Editing a nanobody against a Serratia RNase A-like domain

The surface this nanobody covers is a helix and a neighbouring strand on an RNase A-like domain-containing protein from Serratia. The helix presents two tryptophans, a leucine and a glutamate, while the strand offers backbone groups for hydrogen bonding.

Target sequence: MHGAKAKEELAARLKSTEHLVRKPNAVSSFSNINLAEASISNALKVNKEWIKLWAAGQPRHNLVIAYDTGKVIGYTLFRGSDKLVNATKVKVVLKYETYNGKSYYILTAFPEV

Starting nanobody: QVQLQESGGGLVMTGGSLRLSCAVSGRIDDIFNIAWFRQAPGKEREFVSGMVWVNDYTYSADSVKDRFTISRDKTKNTVYLQMNSLKPEDTAVYYCAATSYSGYGSVRSRKAYDYWGQGTQVTVSS

Predicted complex (target, then binder):
Amino acid sequence: MHGAKAKEELAARLKSTEHLVRKPNAVSSFSNINLAEASISNALKVNKEWIKLWAAGQPRHNLVIAYDTGKVIGYTLFRGSDKLVNATKVKVVLKYETYNGKSYYILTAFPEV
Amino acid sequence: QVQLQESGGGLVMTGGSLRLSCAVSGRIDDIFNIAWFRQAPGKEREFVSGMVWVNDYTYSADSVKDRFTISRDKTKNTVYLQMNSLKPEDTAVYYCAATSYSGYGSVRSRKAYDYWGQGTQVTVSS
């Protein structure tokens, strides 16, 4: 998803939240599925110790990890702007699953500038 | 917000011991991890020892793991760094740091930590 079509879709997402009290300042999308999967995989890999320490605590809080890929993996549109901004970072939100206290899963992931 | 206040630094002879304290206040339920870092003159701030807040799991840099122990007093919200067998190379400003559940890279990296104390000087003399 790129160019004019991507901007229209992101702008629509921003507009859909305009009425919310805690509306987001930006929306983003990965350029494609392959980049999303690679960036997420790398974020999990480089944050492995962080994730192990977090999961061992049987946490009630989600963990947000990040990784700067150094290349364009997606786009961000800020509220009040009409231009896409290249995103090189990926954020991954992990949720601890309390099955025997040993697992977690990816709740969501998104690119970020 | 989380506030951190170090104390206990000072001058000590080689081979001696010192215990640093870090008083933790504010929104302490948001803390995932707390750690000690140190910065010697002309060097980057480096990881010393850390503790996962919810279960007291501890981990330390290889250079200090046999000599330094991180611990806490749960009733006082105070974290300690017990430093034994001190060497001149341990001379540094020691910082207490904390991070929430929003991490960046390694828990051993200063970039992962959102909250910092002012630091306390430790000087180890021959």

Every structure and effect described here is computed from a model of the interface, with nothing measured. Residues are numbered sequentially along each chain, without an antibody numbering scheme.

At the start, the binder's CDR1 and CDR2 loops rest against the target's helix, around W50, L53 and W54, and CDR3 spans both helix and strand. Each trial edits the best design so far and is compared with it.

Trial 1 makes Y101L/G105L in CDR3. Y101 lies against the target's W54 and H61 and pairs backbones with V64, while the backbone of G105 hydrogen-bonds to the target's N47. The predicted effect is negative. No reliable binding pose emerges, so new contacts cannot be read, and either edit could be responsible.

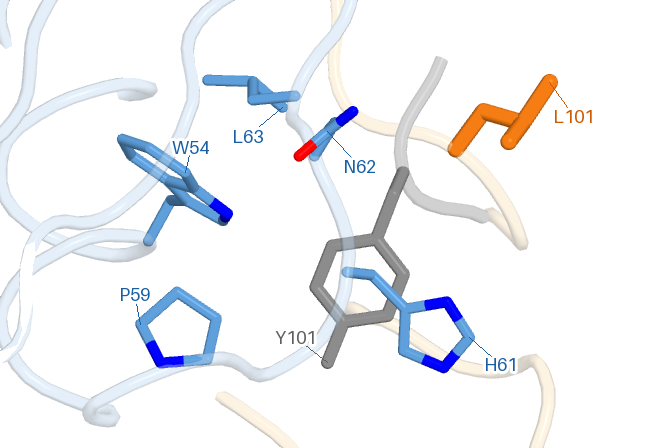
Y101L laid onto the earlier pose near target W54 and H61, with the old side chain gray, the new one orange and target residues blue. Here and below, any dashes link polar atoms that lie close in one sampled model; a bond that most other predictions lack is treated as absent in the text.

Trial 2, Y101F, removes only the hydroxyl from the ring that meets the target's W54 and H61. This too has a negative predicted effect, and the binder's placement becomes uncertain. The hydroxyl seems to matter, though the starting contacts do not show why.

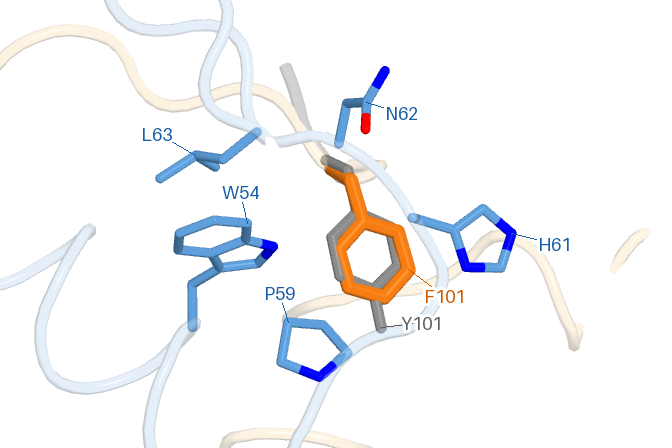
Y101F beside target W54, P59 and H61.

Trial 3 is A112E, at a CDR3 alanine that touches the target's W50. The prediction comes out negative, with no dependable pose. A larger, charged side chain may be a poor neighbour for the tryptophan ring.

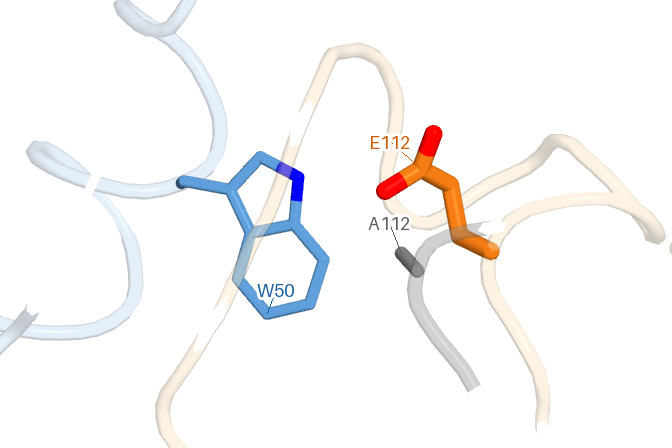
A112E next to target W50.

Trial 4, G105N/A112Y, enlarges both the glycine bonded to the target's N47 and the alanine against its W50. Together they have a negative predicted effect and leave the pose unresolved. Crowding is plausible at either site.

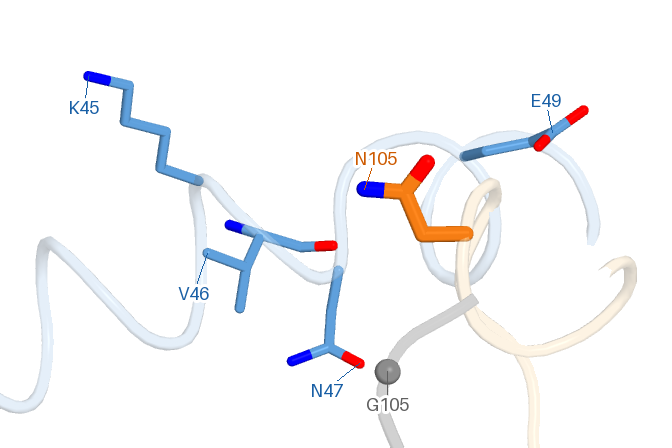
G105N laid onto the earlier pose, near target V46, N47 and E49.

Trial 5 makes F32L/Y101F. In CDR1, F32 nestles against the target's W50, L53 and W54, and Y101 meets W54 and H61. The predicted effect is negative, and the model cannot place the binder with confidence. Since Y101F is unfavorable alone, this says little about leucine at position 32.

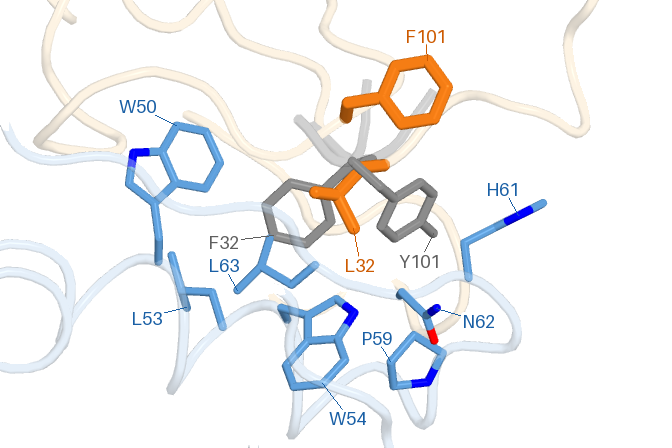
F32L/Y101F among target W50, L53, W54 and H61.

In trial 6, D30T/Y101E changes a CDR1 aspartate that only grazes the target's H61, along with the tyrosine against W54 and H61. The computed outcome is negative, without a trustworthy pose. Trading an aromatic ring for a charge probably costs packing, although D30T may contribute.

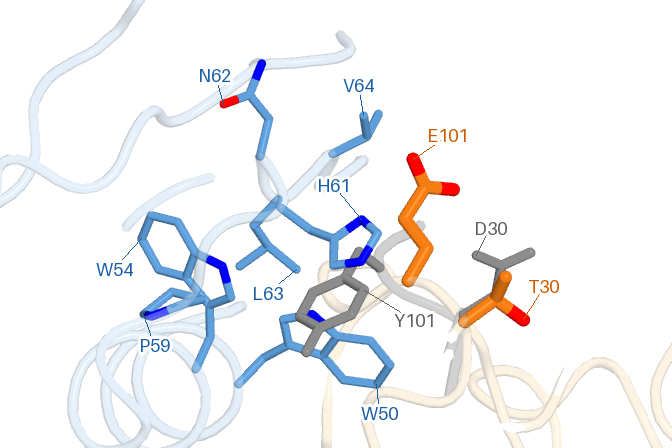
D30T/Y101E laid onto the earlier pose, near target W54, H61 and V64.

Trial 7 is D30Y/Y59D. D30 brushes the target's H61, and Y59 in CDR2 leans on its L53. The pair's predicted effect is negative, and the new contacts are uncertain. Aspartate would cover a leucine poorly, but the two edits are not tested separately.

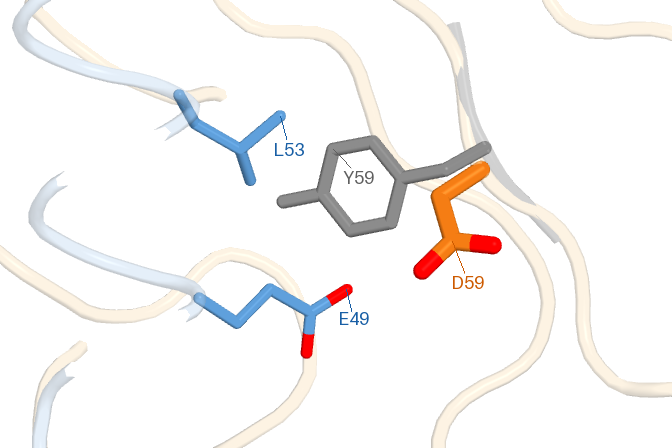
Y59D laid onto the earlier pose, beside target E49 and L53.

Trial 8, R108Y, replaces the CDR3 arginine that lies along the target's E49 and forms a salt bridge with it. The effect is predicted to be negative, and no clear pose results. Tyrosine cannot supply the positive charge, which may explain the loss.

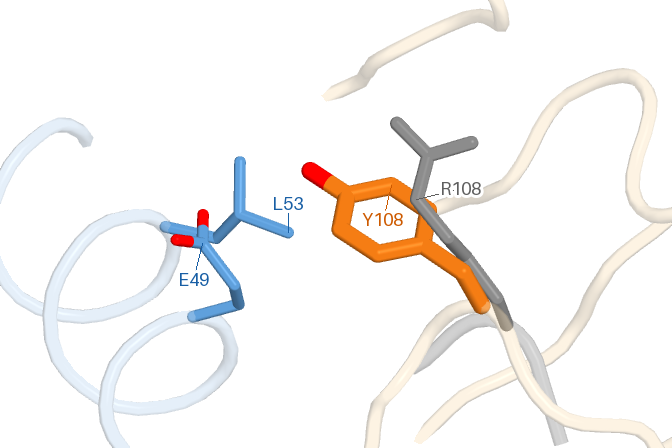
R108Y near target E49 and L53.

Trial 9 makes G103M, adding a side chain to a CDR3 residue whose backbone pairs with the target's V64. The predicted effect is neutral. Methionine reaches the target's W50 and L63, and its backbone bonds to both V64 and A66. Perhaps the cost of fitting a long, flexible side chain offsets these gains. The starting nanobody remains the best design so far.

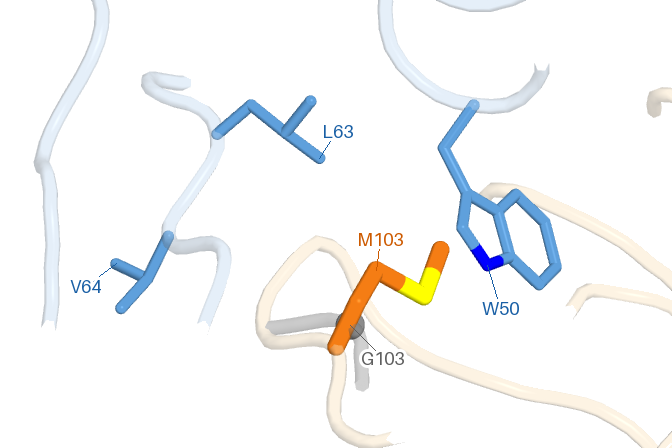
G103M with target W50, L63 and V64.

Trial 10 is V107L, at a CDR3 valine seated against the target's E49, W50 and L53. Conservative as the edit looks, its predicted effect is negative, and the pose is in doubt. This spot on the helix may lack room for a longer side chain.

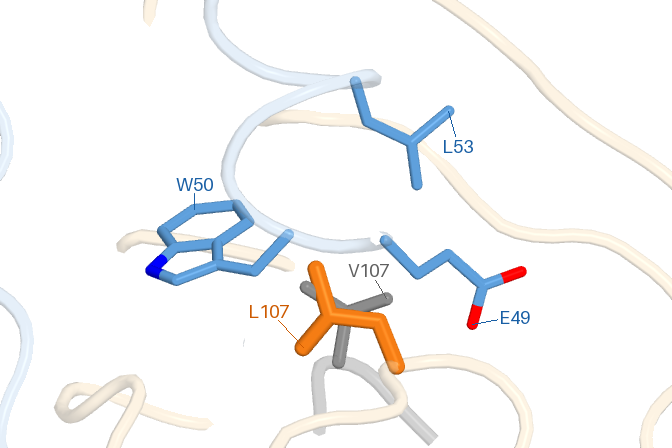
V107L beside target E49, W50 and L53.

Trial 11, S102D, alters a CDR3 serine in only glancing contact with the target's W50 and V64. The prediction is negative, with no reliable placement. Such light contacts do not explain the result, though a charge beside the paired backbones could be costly.

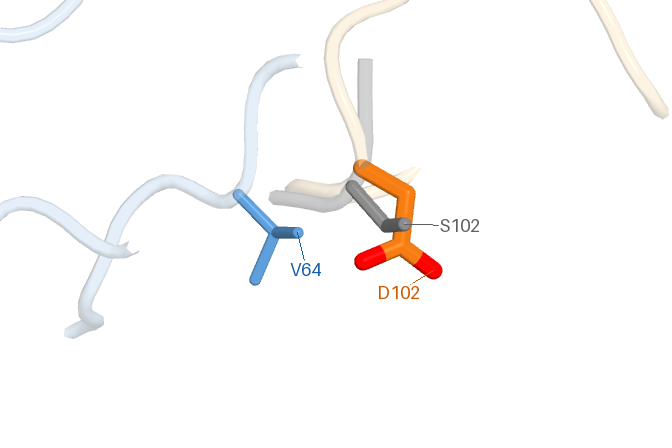
S102D near target V64.

Trial 12 makes G103V/Y104S. G103 pairs backbones with the target's V64, and Y104 rests on its A66. The predicted effect is strongly positive, and both edits are carried forward.

V103 now fits against the target's W50, L63 and I65, with backbone bonds to V64 and A66. S104 keeps contact with A66 and hydrogen-bonds to its backbone. The gain comes even though the binder's R108 loses its salt bridge to the target's E49. Valine favors an extended backbone, so it may support strand pairing better than methionine, which makes similar contacts without benefit. The serine could matter just as much, however, and the credit belongs to the pair.

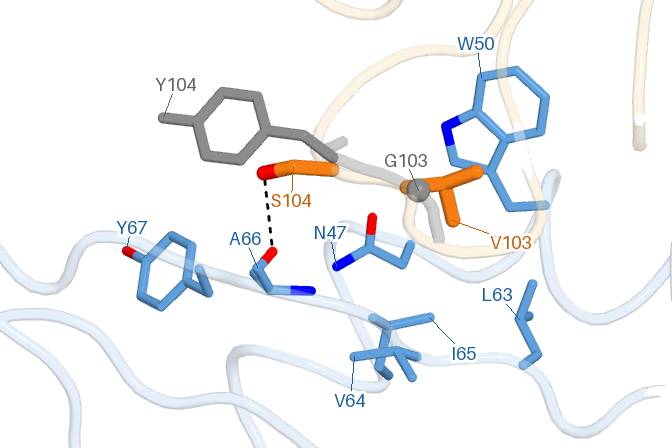
G103V/Y104S with target W50 and residues L63 through Y67.

Trial 13 is V103S/G105L. V103 touches the target's W50, L63 and I65, and the backbone of G105 at this stage bonds to both N47 and W50. A large negative effect is predicted, with no credible pose, and the edits are dropped. Serine may give up nonpolar packing, while leucine may crowd or reshape the loop.

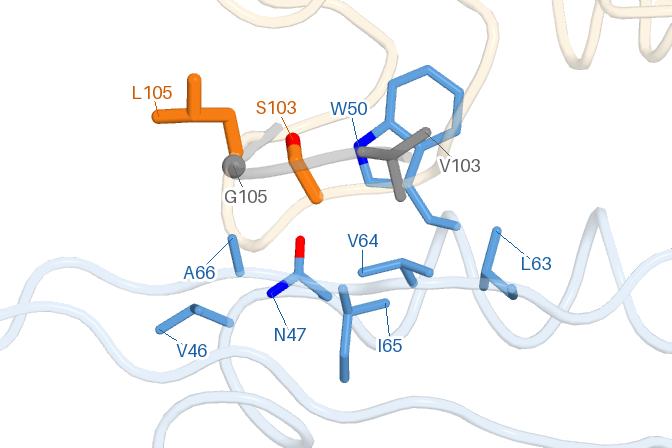
V103S/G105L laid onto the earlier pose, near target N47, W50, L63 and I65.

Trial 14, V107P, returns to the valine against the target's E49, W50 and L53. Its predicted effect is positive, making this the best design so far. Proline touches the same residues. Elsewhere, the binder's R108 regains its salt bridge with E49, and G105 loses its bond to W50. The compact ring may steady the loop without needing the room that leucine would.

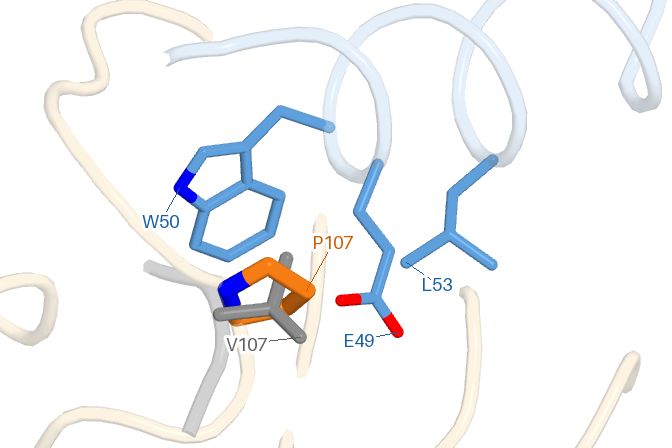
V107P beside target E49, W50 and L53.

Trial 15 makes V52T, at a CDR2 valine touching the target's L53. The prediction is essentially unchanged, so valine stays. Threonine also touches L53, and its similar branched shape probably lets it fill the same space.

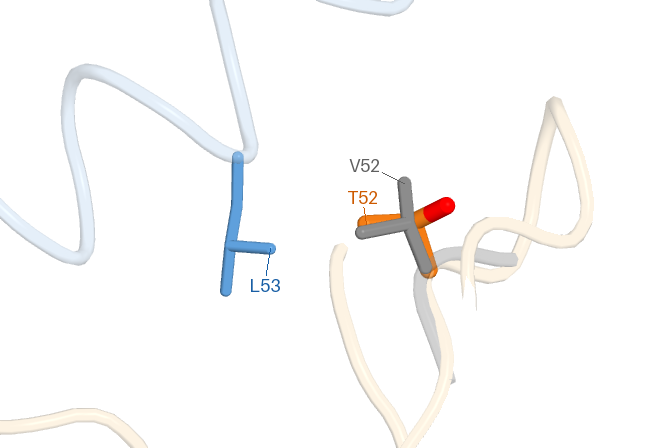
V52T next to target L53.

Trial 16 is P107L/Y113D. P107 sits against the target's E49, W50 and L53, and Y113, also in CDR3, contacts W50. The predicted effect is strongly negative, and the binder has no well-defined pose. Leucine at 107 is already unfavorable in trial 10, and replacing a ring beside W50 with a charge may add to the cost.

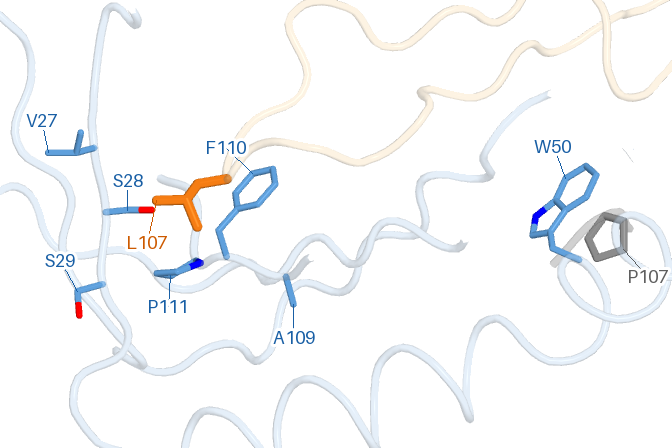
P107L laid onto the earlier pose, with target residues including S28, W50 and F110.

The best design overall comes from trial 14 and carries G103V/Y104S/V107P. Its interface is confidently modelled, and the predicted effect relative to the start is strongly positive.

Final nanobody: QVQLQESGGGLVMTGGSLRLSCAVSGRIDDIFNIAWFRQAPGKEREFVSGMVWVNDYTYSADSVKDRFTISRDKTKNTVYLQMNSLKPEDTAVYYCAATSYSVSGSPRSRKAYDYWGQGTQVTVSS

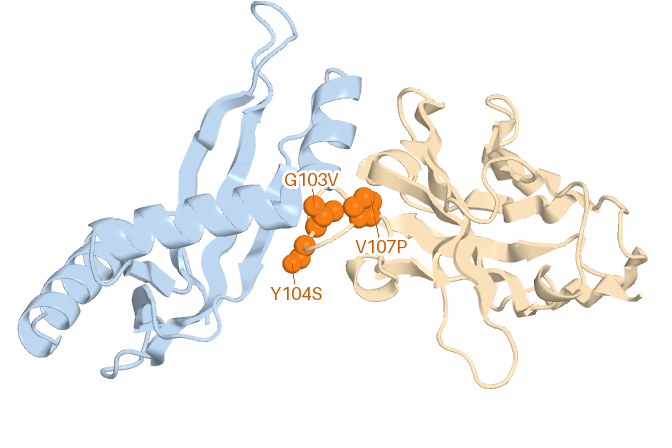
The whole final complex, with the target pale blue, the binder pale orange and the side chains that differ from the start as orange spheres.

On this target, the predictions favor a binder that covers the helix's nonpolar face while pairing backbones with the strand. The target's W50 is the hub, surrounded by the binder's F32, N33, T99, V103, P107, A112 and Y113. The target's L53 is covered by F32, V52, Y57, Y59 and P107, with threonine tolerated at 52.

Along the strand, the favored binder has tyrosine at 101, where even phenylalanine falls short, and valine at 103 together with serine at 104, forming hydrogen bonds to the backbone of the target's V64 and A66. Against the helix, it has a compact proline at 107 and a positively charged arginine at 108, facing the target's E49.

The predictions argue against acidic residues at binder positions 102 and 112, leucine at 107 and tyrosine at 108. Keeping glycine at 105 and aromatic rings at 32, 59 and 113 also looks prudent, though those positions are only changed alongside other edits.